# Antibody Fv design against 4a-hydroxytetrahydrobiopterin dehydratase

The target is 4a-hydroxytetrahydrobiopterin dehydratase from Pseudomonadota.

Target sequence: MNLPEGWTRNDRPPYLFRRFQFGGYGETRAFLDRLAALSEEMDYYPDISFGTTYANVTVHARNGAAIGTQDLAFARRASELAGAGSEG

Starting Fv, numbered sequentially along each chain: VH: EVQLVESGGGLVQPGGSLRLSCAASGFTLSSYKMHWVRQAPGKGLEWVASIKSRSGYTSYADSVKGRFTISADTSKNTAYLQMNSLRAEDTAVYYCARANYYEGGYFADYWGQGTLVTVSS VL: DIQMTQSPSSLSASVGDRVTITCRASQSDYVNFAWYQQKPGKAPKLLIYSDTNLQSGVPSRFSGSRSGTDFTLTISSLQPEDFATYYCQQVDYLSPIAFTFGQGTKVEIK

Predicted complex (target, then binder):
Amino acid sequence: MNLPEGWTRNDRPPYLFRRFQFGGYGETRAFLDRLAALSEEMDYYPDISFGTTYANVTVHARNGAAIGTQDLAFARRASELAGAGSEG
Amino acid sequence: EVQLVESGGGLVQPGGSLRLSCAASGFTLSSYKMHWVRQAPGKGLEWVASIKSRSGYTSYADSVKGRFTISADTSKNTAYLQMNSLRAEDTAVYYCARANYYEGGYFADYWGQGTLVTVSS
Amino acid sequence: DIQMTQSPSSLSASVGDRVTITCRASQSDYVNFAWYQQKPGKAPKLLIYSDTNLQSGVPSRFSGSRSGTDFTLTISSLQPEDFATYYCQQVDYLSPIAFTFGQGTKVEIK
Repeated sequence: MNLPEGWTRNDRPPYLFRRFQFGGYGETRAFLDRLAALSEEMDYYPDISFGTTYANVTVHARNGAAIGTQDLAFARRASELAGAGSEG
Repeated sequence: EVQLVESGGGLVQPGGSLRLSCAASGFTLSSYKMHWVRQAPGKGLEWVASIKSRSGYTSYADSVKGRFTISADTSKNTAYLQMNSLRAEDTAVYYCARANYYEGGYFADYWGQGTLVTVSS
Repeated sequence: DIQMTQSPSSLSASVGDRVTITCRASQSDYVNFAWYQQKPGKAPKLLIYSDTNLQSGVPSRFSGSRSGTDFTLTISSLQPEDFATYYCQQVDYLSPIAFTFGQGTKVEIK
């Protein structure tokens, strides 16, 4: 399984989940902005809930059938945004 | 029946402009991602530009960035490619194609028959 | 930048032959492939998407497979209407707007 670190997988229904933690609201908002740009690029819009220092991201399988290459790629790229967002 | 009909090709001098149209029927443009793909005479396929018809989000190949503009008019069910500052290497048959959002919008399941653009002095 | 290769560039075959065409991915993870058929003077036609899925209306003699970085289109028994040029398309989901076409494989009558 090619599951990115920090993510959990559910198969029924099929989704990937990760809670991201940040040092403050500025970092949280920066992550959310970059995640929005990624969604436009990949044509996928995860479910998001967030607070001052966290974001919960749920990636549902794109075709509604099973978690595929595109879903895993989105999760991987979202994780990269969290690292990049802290450092600017 | 899904159909895509390209138009607007022709002969143009280097530095000139053309506007291509892709009239869609049998589906609602706003439900799909649209692509322009070109093929120079005797050569392979080259992706040019894409638009998410619903949001208007666009992307371009490096070879055309800054010179070409893709757009869509969902009220006319038509996509467009504005080509400016044309060069000889832009000579090609230009195809429009649609892709289903369910596959991320990358796999073109229907193509038009193409319109020829010739850039020559 | 995504580097992938399609081989062979051309081949000659007889009706009834098993034909294979290969595209090698730039990396083994986070990519999918599609295959298109194009006849002279016509638009490309989608045959296979997401590595192995047969597009609706495409005959079952066409199949796609994956082994490591090699993605293969197979025609199990070549028919007269299958003489055409075939293009693979790589989509690399880790790179922005990263879809590219192979250079094509011309399948000719022997």

Every structure here is predicted, and each binding outcome is inferred from those models rather than measured.

## Trial 1: VL Tyr30Phe + VL Leu94Ile

VL Tyr30Phe + VL Leu94Ile is predicted to be strongly deleterious, so the starting design stays. Originally, Tyr30 in CDR-L1 lies against the target's helical Leu72, Ala73 and Arg76, while Leu94 in CDR-L3 meets target Ala73 and Arg77. The swaps only remove a hydroxyl and move a branch point, yet the variant cannot be placed reliably, leaving the cause unclear.

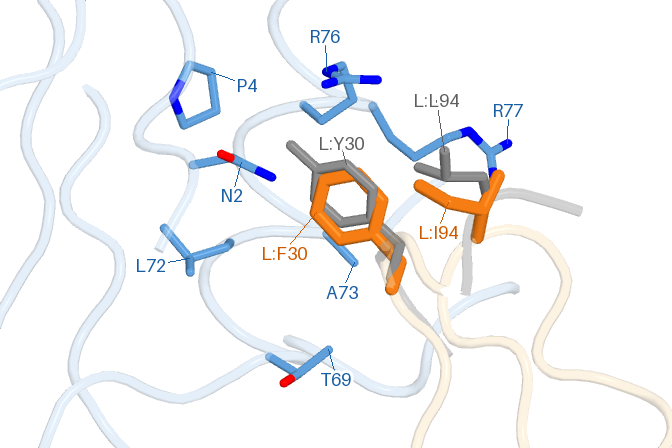
VL Tyr30Phe + VL Leu94Ile near target Leu72, Ala73, Arg76 and Arg77, with old side chains gray, new ones orange and target residues blue. Throughout, dashed lines are the polar contacts of just the one model drawn; some don't hold up in repeat predictions, and the text doesn't count them.

## Trial 2: VH Tyr102Phe + VH Phe107Arg

Computed binding falls sharply with VH Tyr102Phe + VH Phe107Arg, and both CDR-H3 swaps are dropped. VH position 102 shifts from grazing target Asn63 to grazing Arg62, and neither residue at VH 107 steadily touches the target. VH Tyr101 gains a backbone hydrogen bond to target Arg62, but contacts with target Glu41, Thr69 and Arg77 are lost elsewhere. Replacing a ring with a charge may disturb the loop's support.

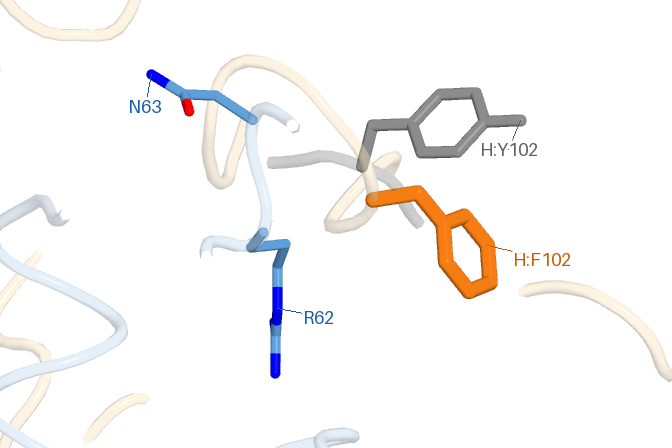
VH Tyr102Phe beside target Arg62 and Asn63.

## Trial 3: VH Glu103Arg + VL Tyr30Ser

With VH Glu103Arg + VL Tyr30Ser, the modelled interaction gets much weaker, and the pair is discarded. One swap reverses the charge of a CDR-H3 residue whose backbone hydrogen-bonds to target Gln70. The other removes the ring covering target Leu72, Ala73 and Arg76. Either could matter, but no dependable complex emerges to show the new contacts.

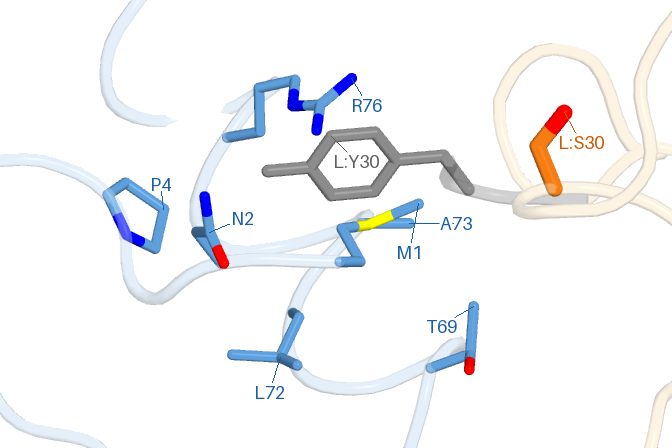
VL Tyr30Ser with target Leu72, Ala73 and Arg76.

## Trial 4: VL Tyr30Phe + VL Pro96Ser

VL Tyr30Phe + VL Pro96Ser lowers computed binding and is not kept. Phenylalanine preserves the packing against target Leu72, Ala73 and Arg76, and serine, like proline, only brushes target Glu41. These contacts do not explain the decline, though the missing hydroxyl or a more flexible CDR-L3 might.

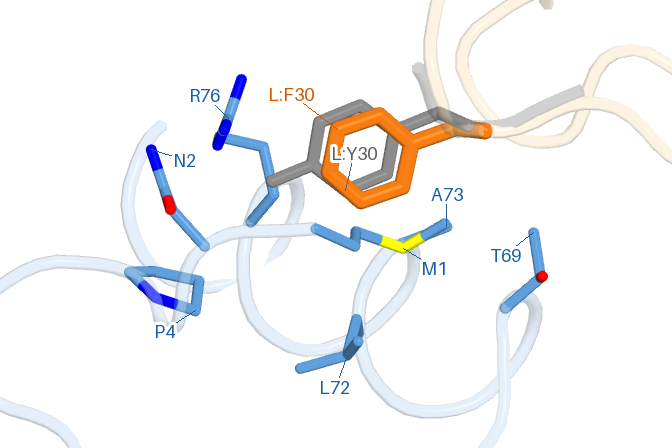
VL Tyr30Phe among target Asn2, Leu72, Ala73 and Arg76.

## Trial 5: VH Tyr106Ile + VL Leu94Ala

The modelled interaction weakens with VH Tyr106Ile + VL Leu94Ala, so neither is retained. In CDR-H3, Tyr106 skims target Glu41 and Met42, whereas isoleucine skims Gln70. Alanine gives up leucine's packing against target Ala73 and Arg77, and neighbouring VL Tyr93 loses its contacts with both. VL Ile97 gains contacts with target Glu41 and Met42, apparently without making up the loss.

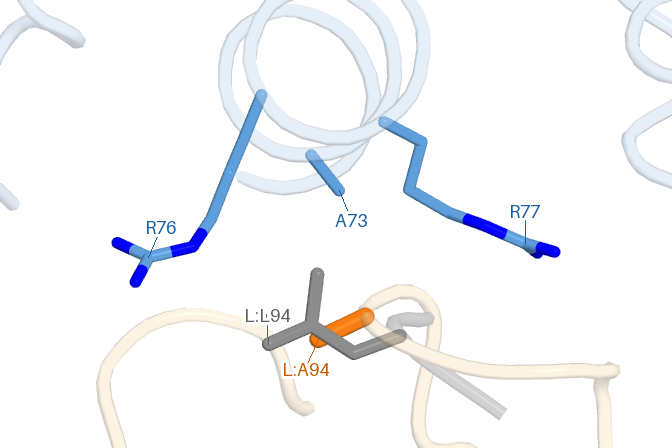
VL Leu94Ala facing target Ala73, Arg76 and Arg77.

## Trial 6: VH Arg54Lys + VL Val31Ala

VH Arg54Lys + VL Val31Ala is predicted to be highly deleterious and is set aside. In the starting design, Arg54 in CDR-H2 has no stable target contact, and Val31 in CDR-L1 only just reaches target Thr69. The variant's position on the target is uncertain, and these sparse contacts cannot account for so large an effect.

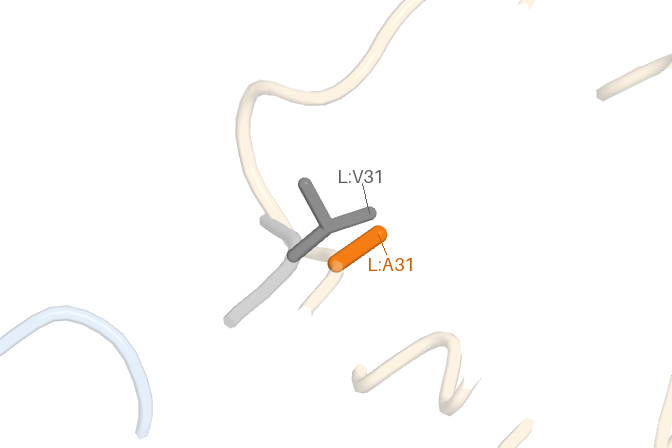
VL Val31Ala, with no target residue near enough to be drawn.

## Trial 7: VH Tyr102Asp + VL Tyr93Lys

Computed binding drops steeply for VH Tyr102Asp + VL Tyr93Lys, leaving the starting design in place. VH Tyr102 hardly meets target Asn63, but Tyr93 in CDR-L3 rests against target Thr69, Gln70 and Ala73. It also hydrogen-bonds to target Gln70 and, through its backbone, to Arg77. The variant has no reliable binding mode, plausibly because a flexible, charged lysine cannot replace that ring, although the aspartate may contribute.

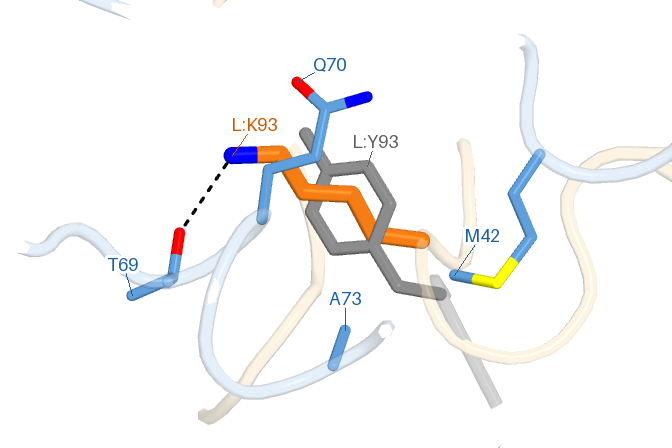
VL Tyr93Lys amid target Met42, Thr69, Gln70 and Ala73.

## Trial 8: VH Glu103Lys + VL Val31Leu

VH Glu103Lys + VL Val31Leu weakens the modelled interaction and is dropped. Lysine loses the backbone hydrogen bond to target Gln70 and merely grazes Asn63, while leucine loses valine's faint touch on target Thr69. VL Asn32 and VL Tyr93 also shed contacts with that helix. New contacts from VL Leu94 to target Arg77 and VL Pro96 to target Met42 seem insufficient compensation.

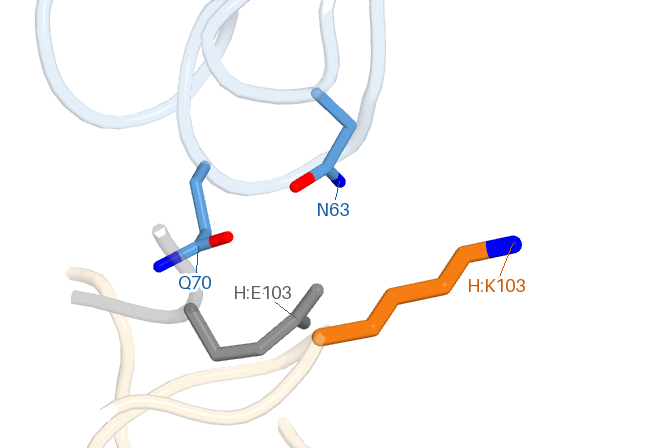
VH Glu103Lys near target Asn63 and Gln70.

## Trial 9: VH Tyr102Arg + VL Ala98Thr

VH Tyr102Arg + VL Ala98Thr is predicted to be beneficial, giving a new best design so far. Arginine lightly touches target Arg62 as well as Asn63, and position 98 in CDR-L3 has no steady target contact before or after. Nearby, VH Tyr101 gains a backbone hydrogen bond to target Arg62, and VL Ile97 gains one to target Glu41 while settling against Met42. The benefit may therefore come from repositioned neighbours, though neither swap can be credited alone.

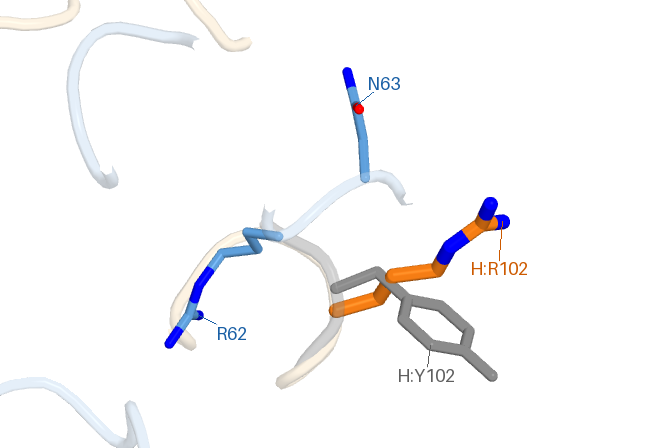
VH Tyr102Arg beside target Arg62 and Asn63.

## Trial 10: VL Leu94Trp + VL Pro96His

Adding VL Leu94Trp + VL Pro96His sends computed binding far down, so both are rejected. In the best design so far, VL Leu94 leans on target Arg76, and tryptophan keeps this contact while adding a backbone hydrogen bond. Histidine brushes target Glu41, as proline does, and also Arg77. However, VL Tyr93 loses its contacts with target Met42 and Arg77, and VL Tyr30 its packing against target Met1. The added bulk may displace both tyrosines.

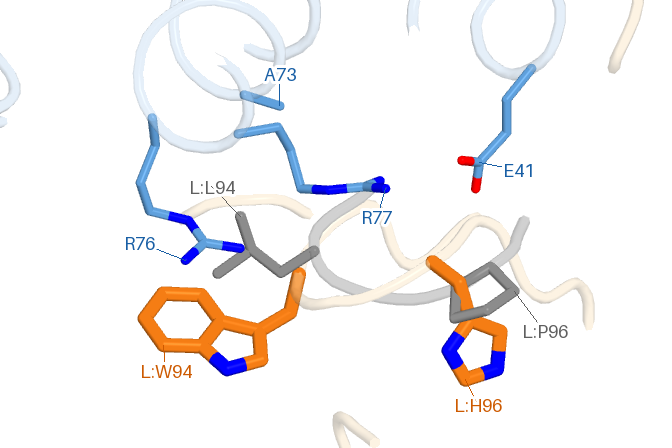
VL Leu94Trp + VL Pro96His with target Glu41, Ala73, Arg76 and Arg77.

## Trial 11: VH Tyr106Ser + VL Asn32Asp

The pair VH Tyr106Ser + VL Asn32Asp is predicted to be deleterious and is not adopted. In CDR-L1, aspartate retains asparagine's packing against target Thr69 and adds a hydrogen bond. Serine loses tyrosine's light contacts with target Glu41, Met42 and Gln70. Polar links to target Glu40 and Asp43 appear elsewhere, but VH Tyr101 and VH Glu103 lose their holds, suggesting that the ring helps seat CDR-H3.

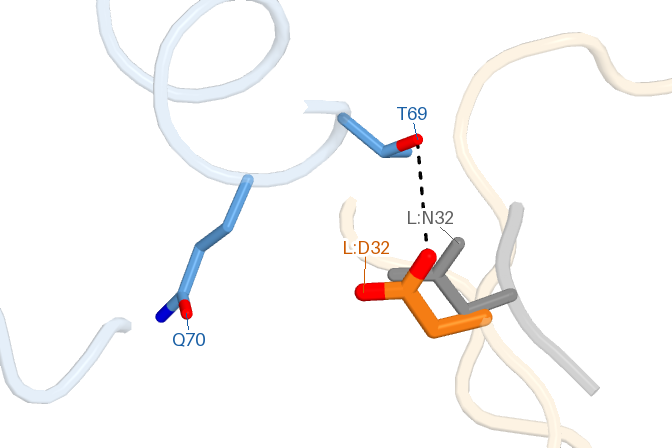
VL Asn32Asp next to target Thr69 and Gln70.

## Trial 12: VH Glu103Asp + VH Tyr106Phe

With VH Glu103Asp + VH Tyr106Phe, the modelled interaction gets stronger, and both swaps are carried forward. The shorter aspartate preserves the negative charge and the backbone hydrogen bond to target Gln70. Phenylalanine turns a glancing contact into packing against target Met42, and VH Ser55 gains a hydrogen bond to target Glu40. A ring without a hydroxyl plausibly suits the nonpolar methionine, although the swaps are not tested separately.

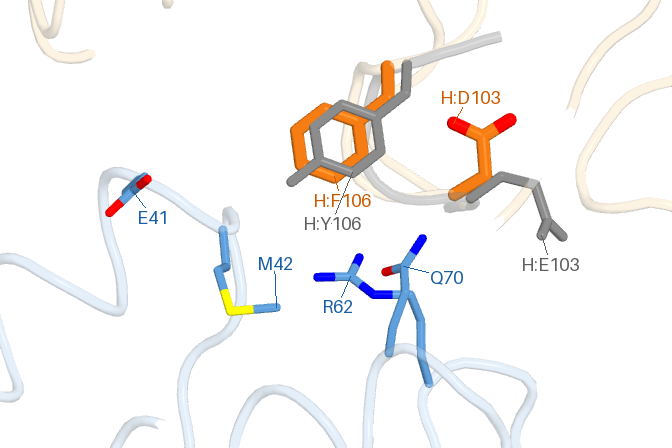
VH Glu103Asp + VH Tyr106Phe near target Glu41, Met42, Arg62 and Gln70.

## Trial 13: VH Arg54Glu + VH Gly104Pro

Computed binding goes down with VH Arg54Glu + VH Gly104Pro, and neither is kept. VH Arg54 by now forms a salt bridge with target Asp43, which the like-charged glutamate cannot make. In CDR-H3, proline presses against target Asp43 where glycine only grazes it. Despite gains elsewhere, VH Lys52 loses its bonds to target Glu40 and its packing against Asp43. This acidic patch probably disfavors another acid, and proline may also constrain its loop.

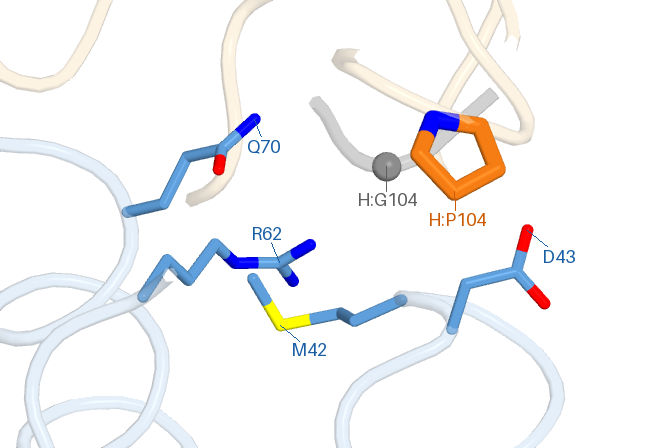
VH Gly104Pro among target Met42, Asp43, Arg62 and Gln70.

## Trial 14: VH Phe106Leu + VL Leu94Pro

VH Phe106Leu + VL Leu94Pro makes the modelled interaction far weaker and is discarded. The swaps replace the ring against target Met42 and the leucine against target Arg76. No trustworthy arrangement is predicted, so the new contacts are unknown. Leucine may cover methionine less well, and proline may distort CDR-L3 beside VL Tyr93.

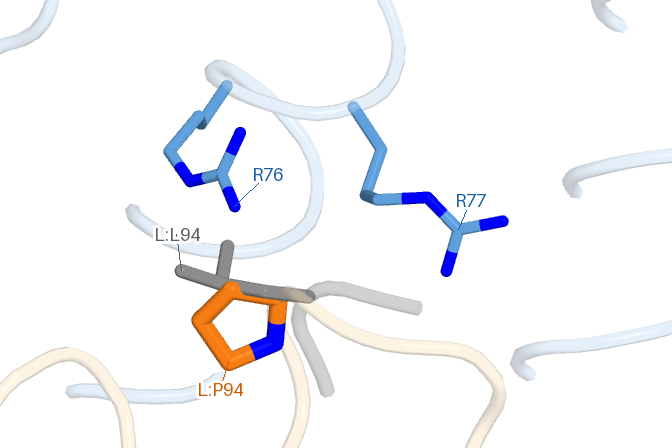
VL Leu94Pro beside target Arg76 and Arg77.

## Trial 15: VH Lys52Ser + VL Tyr30Phe

VH Lys52Ser + VL Tyr30Phe is predicted to be deleterious, so the best design so far stands. Lys52 in CDR-H2 forms salt bridges with target Glu40 and Asp43 and hydrogen-bonds to target Tyr45 and the Glu40 backbone. The short, neutral serine manages only a hydrogen bond to Asp43. Phenylalanine still covers the target helix but loses tyrosine's contact with target Met1 and its hydrogen bond to the Asn2 backbone. Both losses probably contribute.

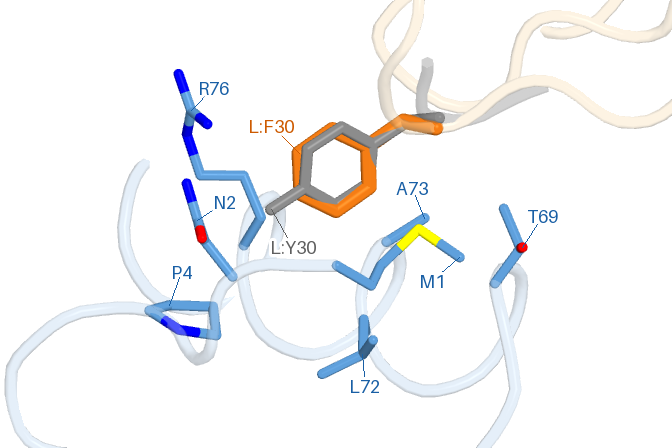
VL Tyr30Phe with target Met1, Asn2, Leu72, Ala73 and Arg76.

## Trial 16: VH Ser55Arg + VL Ile97Ser

A large fall in computed binding follows VH Ser55Arg + VL Ile97Ser, and the pair is dropped. In CDR-H2, arginine loses serine's hydrogen bond to target Glu40 and scarcely touches it, despite their opposite charges. In CDR-L3, serine loses all of isoleucine's contacts with target Glu41 and Met42. VH Phe106 and VL Tyr93 also stop packing against that methionine, suggesting that a shared hydrophobic cluster comes apart.

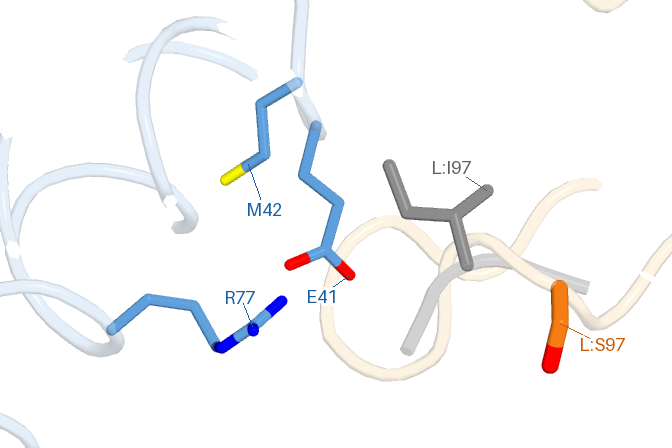
VL Ile97Ser near target Glu41, Met42 and Arg77.

## Trial 17: VL Tyr30Asp + VL Asn32Thr

The modelled interaction is much weaker with VL Tyr30Asp + VL Asn32Thr, and neither is retained. Aspartate gains a salt bridge with target Arg76 and still meets Ala73, but gives up tyrosine's contacts with target Met1, Asn2 and Leu72. Threonine sits against target Thr69, as asparagine does. VH Phe106, VL Leu94 and VL Ser95 also lose contacts, so the charge pair appears a poor substitute for a broad ring.

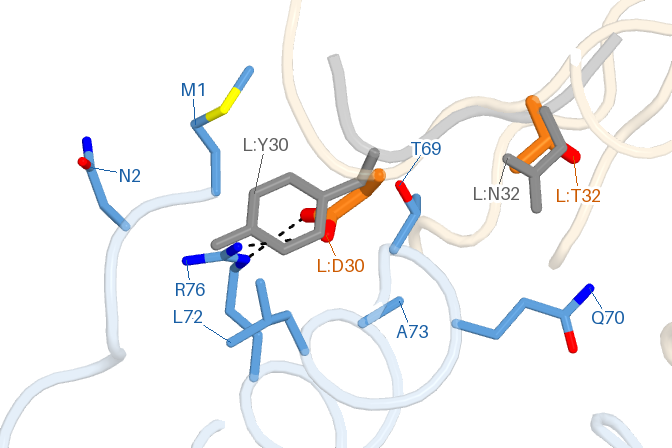
VL Tyr30Asp + VL Asn32Thr facing target Met1, Asn2, Thr69, Leu72 and Arg76.

## Final design: VH Tyr102Arg + VH Glu103Asp + VH Tyr106Phe + VL Ala98Thr

The overall best design combines the swaps from trials 9 and 12. Its computed binding is far better than the starting design's, and its interface is predicted with confidence.

Final sequences: VH: EVQLVESGGGLVQPGGSLRLSCAASGFTLSSYKMHWVRQAPGKGLEWVASIKSRSGYTSYADSVKGRFTISADTSKNTAYLQMNSLRAEDTAVYYCARANYRDGGFFADYWGQGTLVTVSS VL: DIQMTQSPSSLSASVGDRVTITCRASQSDYVNFAWYQQKPGKAPKLLIYSDTNLQSGVPSRFSGSRSGTDFTLTISSLQPEDFATYYCQQVDYLSPITFTFGQGTKVEIK

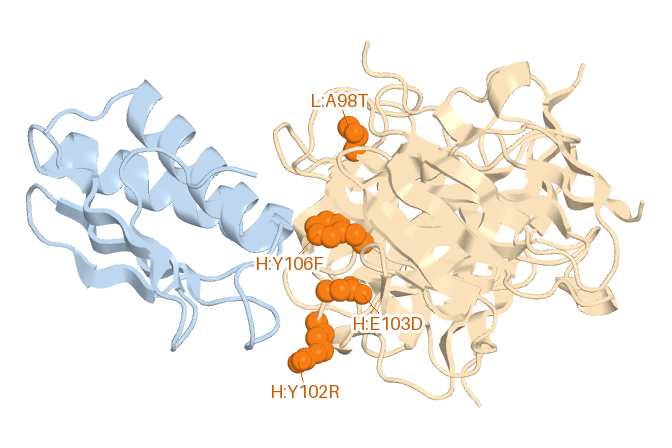
The final complex, with the target pale blue, the binder pale orange and side chains that differ from the start as orange spheres.

## What this target wants from a binder

At the target's acidic Glu40 and Asp43, the predictions favor positive side chains at VH Lys52 and VH Arg54, with a small hydrogen-bond donor at VH Ser55. Around target Met42, they favor hydrophobic packing from VH Phe106, VL Tyr93 and VL Ile97.

Along the target helix from Thr69 to Arg77, the models prefer tyrosines at VL 30 and VL 93, which supply both broad rings and hydrogen bonds, supported by VL Asn32 and VL Leu94. Backbone hydrogen bonds from VH Tyr101, VH Asp103 and VL Ser95 reach target Arg62, Gln70 and Arg77, respectively, so loop shape probably matters too.

The predictions disfavor variants that replace either of those VL tyrosines or VL Leu94, remove the ring at VH 106, strip positive charge from CDR-H2 or add it at VH 103. Because every swap comes paired with another, these preferences are inferences, and a new local contact is worth judging against what is lost elsewhere.